Engineer: The target is a HIT domain-containing protein: MSNLEAMSPDPSQTGDFASNSPAGRPVDPPPAPAAPEPAAIASGAAANDTIFGRILRGEIPCDAVYADDLCLAFRDVNPQAPVHLLVIPREALANLGDAGGQHRELLGHLLLVAAKVARQEGLEGWRTVINSGAEAGQTVFHLHVHVIGGRPLAWPPG

The starting design is a 92-residue minibinder: PSLEELLKAALKYAVDKYEDKEEILYYFMYYTRKIFKADPDVTEENREFASREFTILNEKVKVLPKEELIKAIEEVILLLVENYEEVKRRRQ

Structure prediction before any mutation:
Amino acid sequence: MSNLEAMSPDPSQTGDFASNSPAGRPVDPPPAPAAPEPAAIASGAAANDTIFGRILRGEIPCDAVYADDLCLAFRDVNPQAPVHLLVIPREALANLGDAGGQHRELLGHLLLVAAKVARQEGLEGWRTVINSGAEAGQTVFHLHVHVIGGRPLAWPPG
Amino acid sequence: PSLEELLKAALKYAVDKYEDKEEILYYFMYYTRKIFKADPDVTEENREFASREFTILNEKVKVLPKEELIKAIEEVILLLVENYEEVKRRRQ
């Protein structure tokens, strides 16, 4: 049984928990480089069974770029632009339709983090998207804010 | 190891670690990005090709049983390798 760990030999990758051993070690996924510490990623675990809930609990890895007590931001594994990040609350909300007035500060925080991580990526312009419901293309029912940039973005959306 | 060997092992690892087809696909896509990042011969064209194939897989995961999804991923591995070799050949 071979174990795929093609992530060495990038020096900027030191400290990455994702496995760096392409030579067929049976068990090691590598950690993400320059990412928040794993404990911070797992903090405030969501109660749902979605992929994002599992990421928040540390059960599935992600390429994290920001974490705090309220949210986690990480790179989309299927980016639609040179920069494509997801900002998600640790609280389990399916989409904006499930939010109430008590979530005003959380939702504001998510949007501020979206702008922060966009600037950290060097973007001068970006698009922030929240898809609500299957008709809008939502496939993971844990609220996520897309941050998309690094290329000209067309209008209209969709 | 070759890109093909690395991607096949990533799939094998994902299948061994996760029971759920959606988690298997997610982990495979995550690992593919790590493999691509580590390979200096991978280009933006290769990454964009992978994104298009992954979009197709994300539609297929909704309807295919697990075993057929794994076969679809195996087919995508071959397409990714072919694209990688084609782009690499053009740059030489």

How does it sit?

Analyst: Binder helix 2 lays Glu23, Tyr26, Tyr27, Met29 and Tyr30 across a mostly nonpolar target patch that includes Ile51, Ile55, Ile60, Pro61 and Val77. Helix 3 meets the target loop at Asn78 and Pro79, while helix 1 touches target Leu4. All structures and binding effects here are computed, with none tested experimentally.

Engineer: What does Y26R+A38K do?

Analyst: Computed binding goes down sharply. Binder Tyr26 rests against target Ile51, Ile55, Ile60 and Val77, whereas binder Ala38 has no stable contact. A charged arginine probably suits that greasy patch poorly, but the variant cannot be placed reliably and neither mutation is tested alone. The start remains the working design.

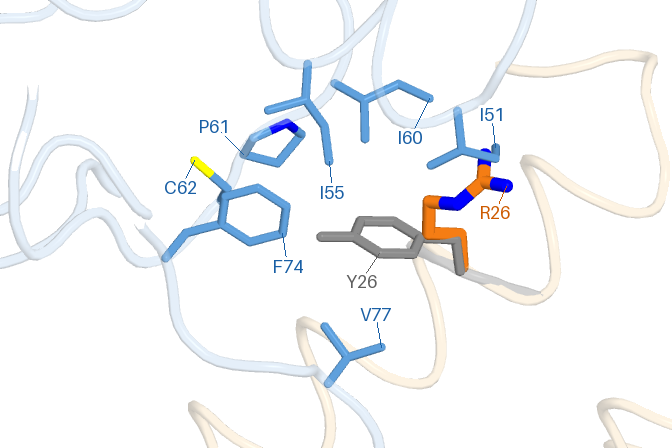
Y26R is overlaid on the earlier pose near target Ile51, Ile55, Ile60 and Val77, with the old side chain gray, the new one orange and target residues blue. Dashes in these pictures mark polar contacts in a single prediction; the text follows the consensus of the predictions, so the two can differ.

Engineer: And R33N, in helix 2?

Analyst: Computed binding goes up. Asparagine keeps arginine's hydrogen bond to the target's Val77 backbone but gives up its packing against Pro79. The binder shifts, and its Ser51 gains a hydrogen bond to target Asn78. The shorter side chain may let the binder settle better against this loop. R33N is kept.

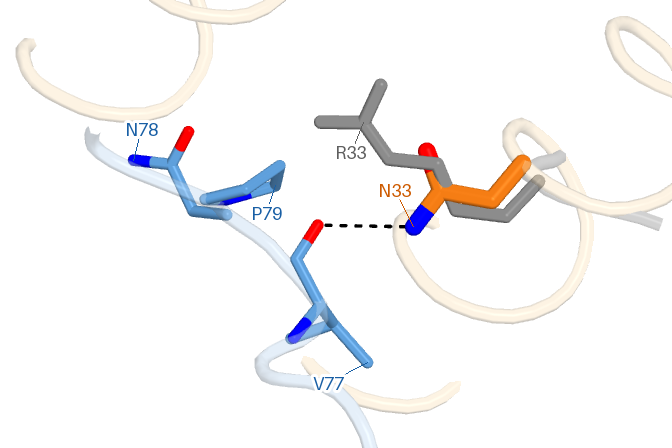
R33N is shown with target Val77, Asn78 and Pro79.

Engineer: What about E22Q+S51N?

Analyst: Computed binding goes up, and both join the working design. Binder position 22 only grazes target Ile51 either way. In helix 3, Ser51 hydrogen-bonds to target Asn78 and the Pro79 backbone; Asn51 instead makes a backbone hydrogen bond with Asn78 and leans on Pro79. Binder Asn58 also gains a hydrogen bond to Asn78. That network may explain the gain, though neither mutation can be credited alone.

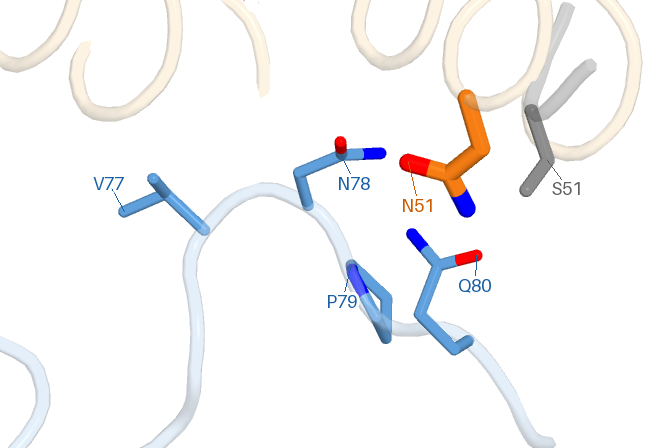
S51N appears beside target Val77, Asn78, Pro79 and Gln80.

Engineer: How does K37T fare?

Analyst: Computed binding holds about level. Neither lysine nor threonine at this helix 2 position keeps hold of the target, so there seems little to lose. Lys37 stays.

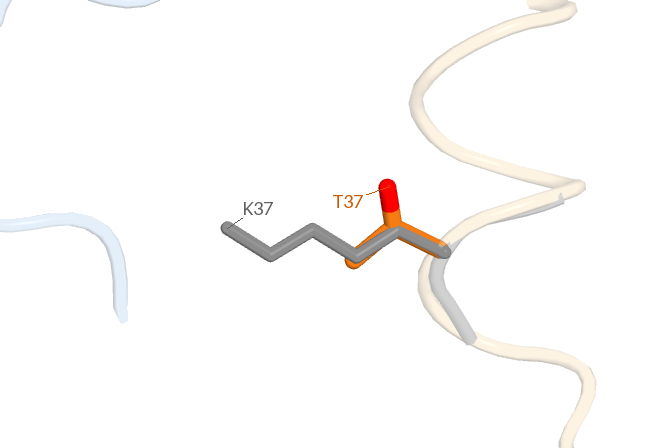
K37T is shown with the old binder overlaid on the new pose and no target residue nearby.

Engineer: What happens with E23D?

Analyst: There is little change in computed binding. Binder Glu23 touches target Ile51, Arg54 and Ile60 and forms a salt bridge with Arg54. The shorter aspartate loses only Ile51, apparently a dispensable contact. Glu23 stays.

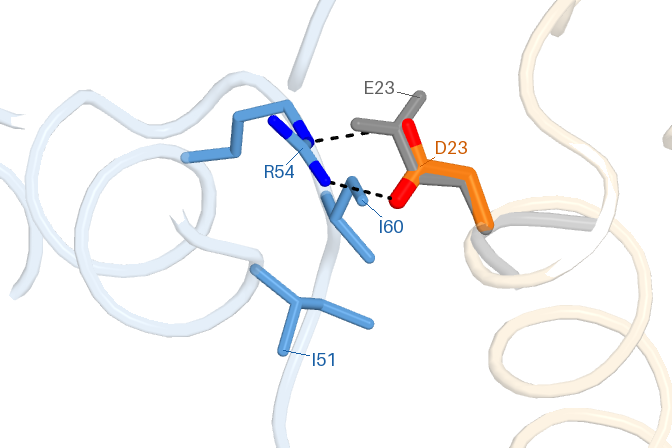
E23D is drawn with target Ile51, Arg54 and Ile60.

Engineer: And Y30M?

Analyst: Computed binding goes down. Binder Tyr30 covers target Pro61, Cys62 and Val77, while methionine misses Cys62. A hydrogen bond that the working design makes from Tyr26 to the target's Pro61 backbone also disappears. A broad, rigid ring may brace this region better than a flexible chain, and Tyr30 is retained.

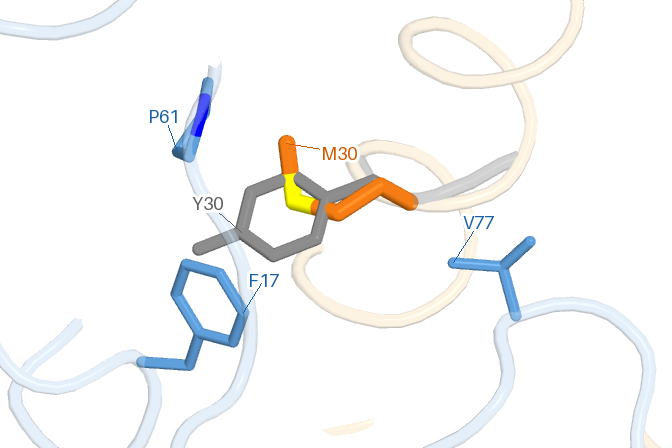
Y30M appears with target Phe17, Pro61 and Val77.

Engineer: What does E23I do?

Analyst: It leaves computed binding about the same. Isoleucine still lies against target Arg54 and Ile60, without the salt bridge or the Ile51 contact. The charge pair therefore seems optional, perhaps because water competes for both partners. The mutation is not kept.

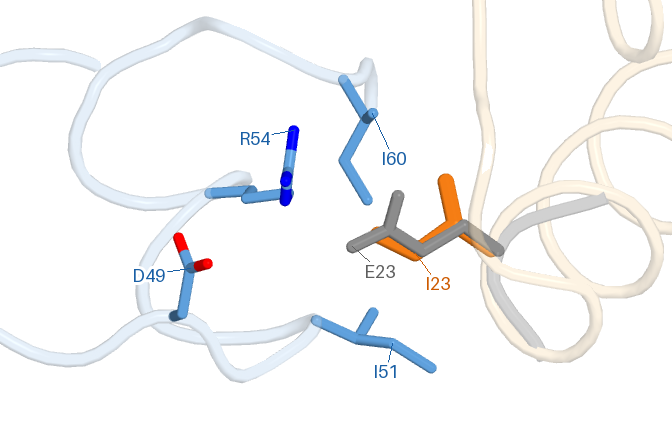
E23I is shown near target Asp49, Ile51, Arg54 and Ile60.

Engineer: How about M29V?

Analyst: Computed binding goes down, so Met29 stays. Both side chains touch target Val77, and binder Asn51 even gains packing against target Asn78, so the contacts do not explain the loss. Valine's shorter reach or lower preference for helices might contribute.

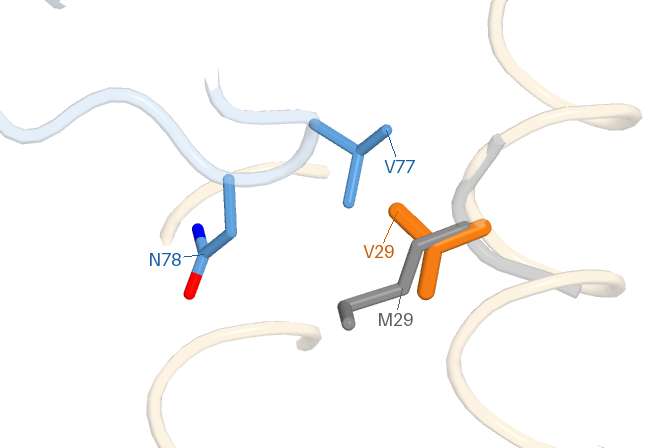
M29V is drawn beside target Val77 and Asn78.

Engineer: And K34R, in helix 2?

Analyst: Computed binding hardly moves. Lysine has no lasting partner, and arginine only brushes target Phe17, probably too lightly to matter. Lys34 remains.

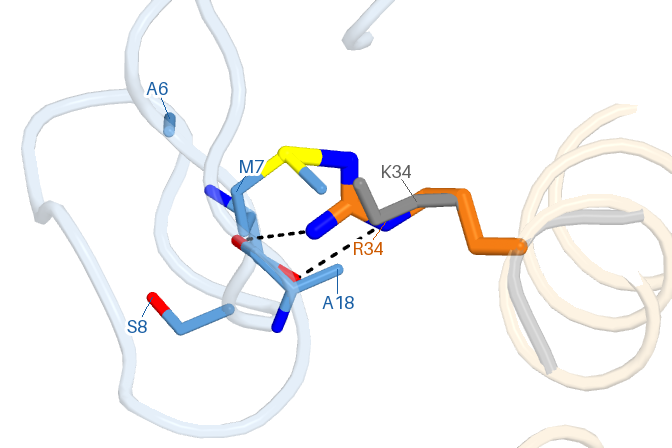
K34R appears with target Ala6, Met7, Ser8 and Ala18.

Engineer: What comes of K37R?

Analyst: Computed binding is essentially unchanged. Arginine forms a salt bridge with target Asp63 that lysine lacks, but the cost of ordering a long side chain and shedding water may cancel the attraction. The working design keeps Lys37.

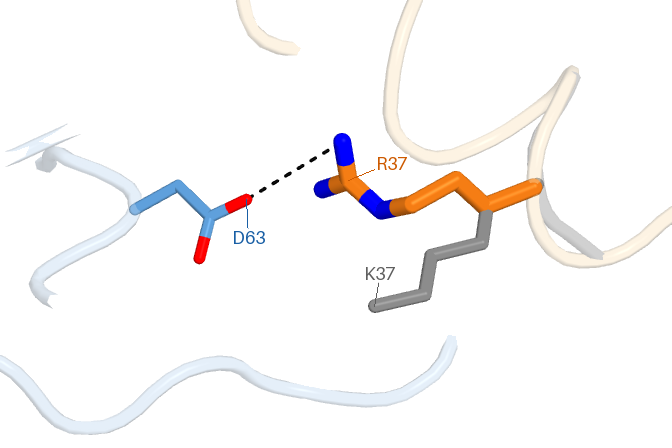
K37R is shown with target Asp63.

Engineer: What about Y30G+F54L?

Analyst: Computed binding goes down steeply, and the pair is dropped. Glycine trades the tyrosine's packing against target Pro61, Cys62 and Val77 for faint contact with Phe17 and Val77. In helix 3, leucine only skims target Asn78, where phenylalanine rests. Binder Tyr26 and Asn58 lose their hydrogen bonds to the target, and new contacts with target Leu4 and Asn78 do not compensate. Removing two rings probably hollows the interface, and glycine may loosen helix 2, but each mutation's share is unknown.

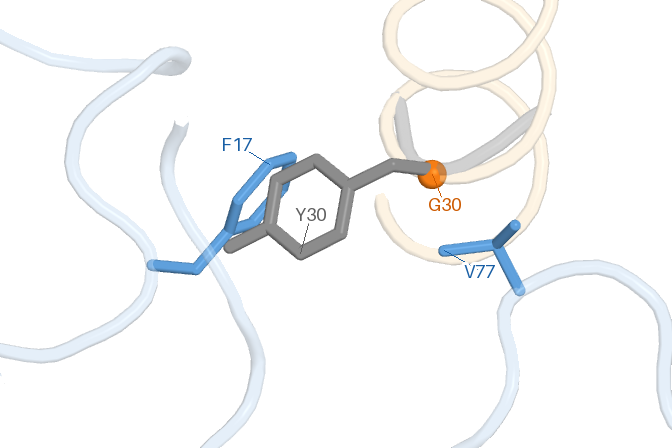
Y30G is drawn with target Phe17 and Val77.

Engineer: And Y27V?

Analyst: Computed binding goes up. Binder Tyr27 presses on target Pro61, whereas valine only grazes Ile60 and Pro61. As the pose adjusts, binder Tyr30 gains contact with target Asp63, and binder Tyr31 with target Pro61. The smaller residue plausibly makes room for these neighboring rings. Y27V joins the working design.

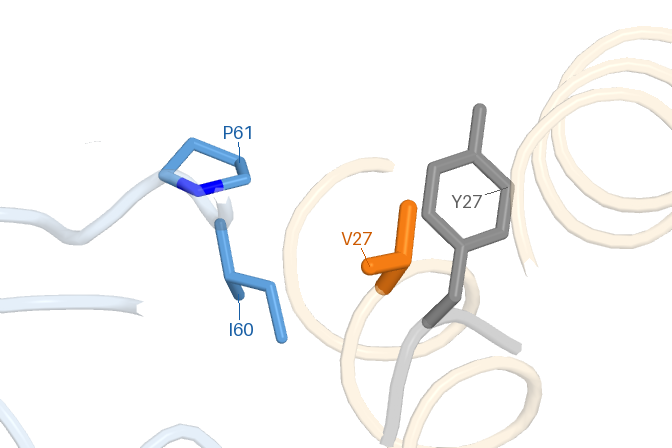
Y27V appears beside target Ile60 and Pro61.

Engineer: What does E23D do on this background?

Analyst: Computed binding again stays level. Aspartate keeps the salt bridge to target Arg54 and the Ile60 contact while losing Ile51, further suggesting that this position is tolerant. Glu23 remains.

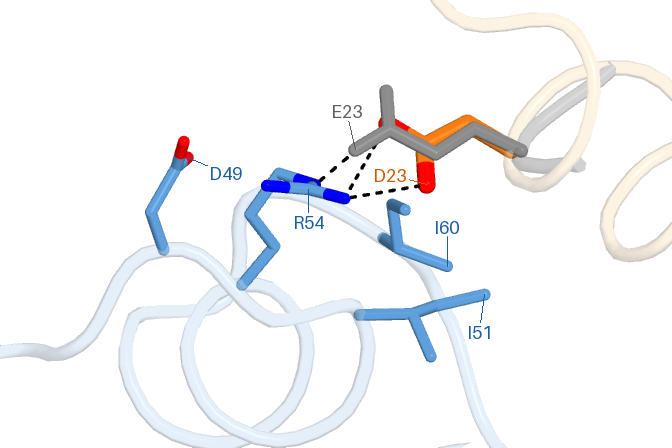
E23D is shown near target Asp49, Ile51, Arg54 and Ile60.

Engineer: How does A9R+Y13E fare?

Analyst: It makes no clear difference to computed binding and is not kept. In the working design neither helix 1 position engages the target steadily, and the new charges find no partners. Binder Tyr31 loses target Pro61 without evident cost, so that contact alone is unlikely to explain the effect of Y27V.

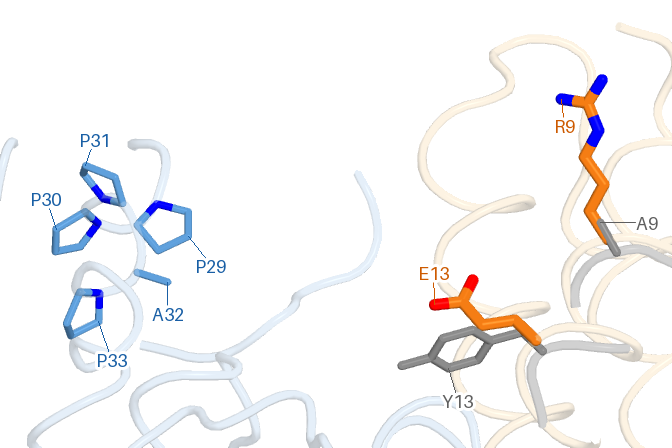
A9R+Y13E is drawn with the target stretch from Pro29 to Pro33.

Engineer: And A9Y+A10I?

Analyst: Computed binding stays roughly where it is. Like the alanines, the larger side chains make no consistent target contact, so extra bulk here on helix 1 appears to add no interface. Both alanines stay.

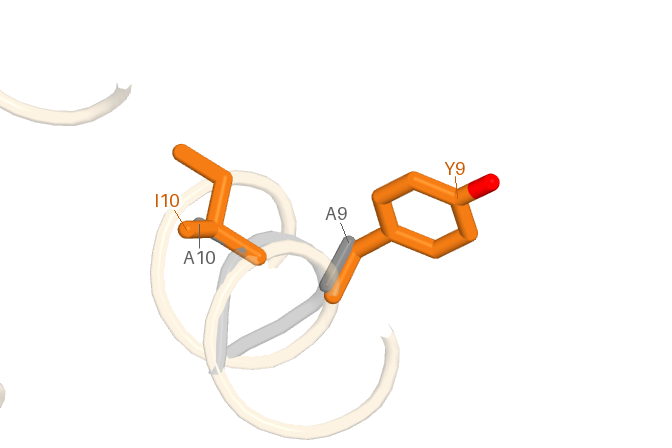
A9Y+A10I is shown with no target residue close enough to draw.

Engineer: What about K34R on this background?

Analyst: Computed binding is about the same. Unlike lysine, arginine now lies against target Phe17. Arginine can pair favorably with an aromatic ring, but no benefit shows here, and Lys34 is retained.

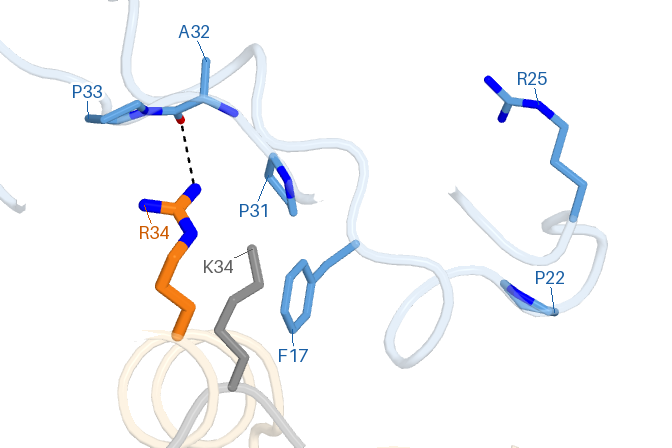
K34R appears with target residues including Phe17, Pro22 and Arg25.

Engineer: What happens with Y13Q+Y18L?

Analyst: Computed binding changes little. Binder position 13 has no stable contact either way. Tyr18, in a binder loop, rests on target Ile60 and hydrogen-bonds to the Glu59 backbone; leucine merely brushes target Arg54. Binder Tyr30 and Tyr31 lose target Asp63 and Pro61 respectively, while binder Thr55 gains a hydrogen bond to target Gln80, possibly offsetting the losses. Neither mutation is kept.

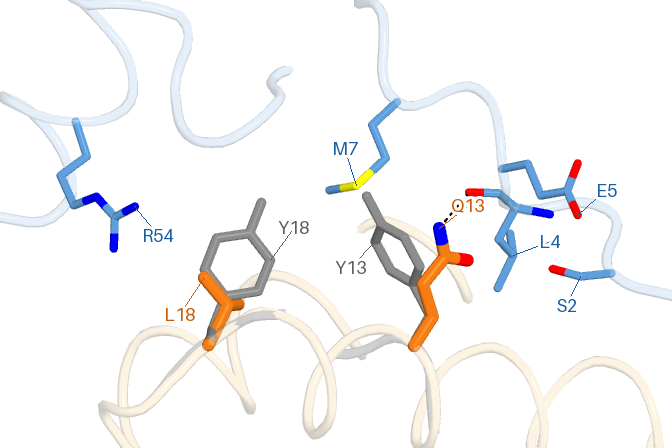
Y13Q+Y18L is drawn with target Ser2, Leu4, Glu5, Met7 and Arg54.

Engineer: Which design is best overall?

Analyst: The one carrying E22Q+Y27V+R33N+S51N, with computed binding far above the start: PSLEELLKAALKYAVDKYEDKQEILYVFMYYTNKIFKADPDVTEENREFANREFTILNEKVKVLPKEELIKAIEEVILLLVENYEEVKRRRQ

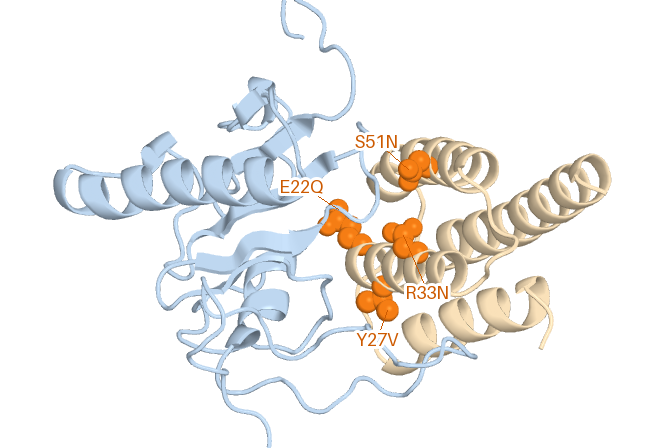
The final complex shows the target in pale blue, the binder in pale orange and side chains that differ from the start as orange spheres.

Engineer: What does this target want from a binder?

Analyst: The predictions favor nonpolar packing beside a network of hydrogen bonds. Binder Tyr26 and Tyr30 supply aromatic rings for the target patch around Ile60, Pro61 and Val77, with methionine preferred over valine at binder position 29 and valine over tyrosine at 27. Along the target's Val77 to Pro79 loop, they favor the compact, neutral polar residues Asn33, Asn51, Thr55 and Asn58 on the binder, whose Phe54 rests against target Asn78.

They argue against removing the ring at binder position 30 and, less certainly because those mutations come in pairs, against arginine at 26 or leucine at 54. Position 23 accepts either acid or isoleucine, while new contacts from 34 or 37, and the added charge or bulk on helix 1, bring no predicted gain.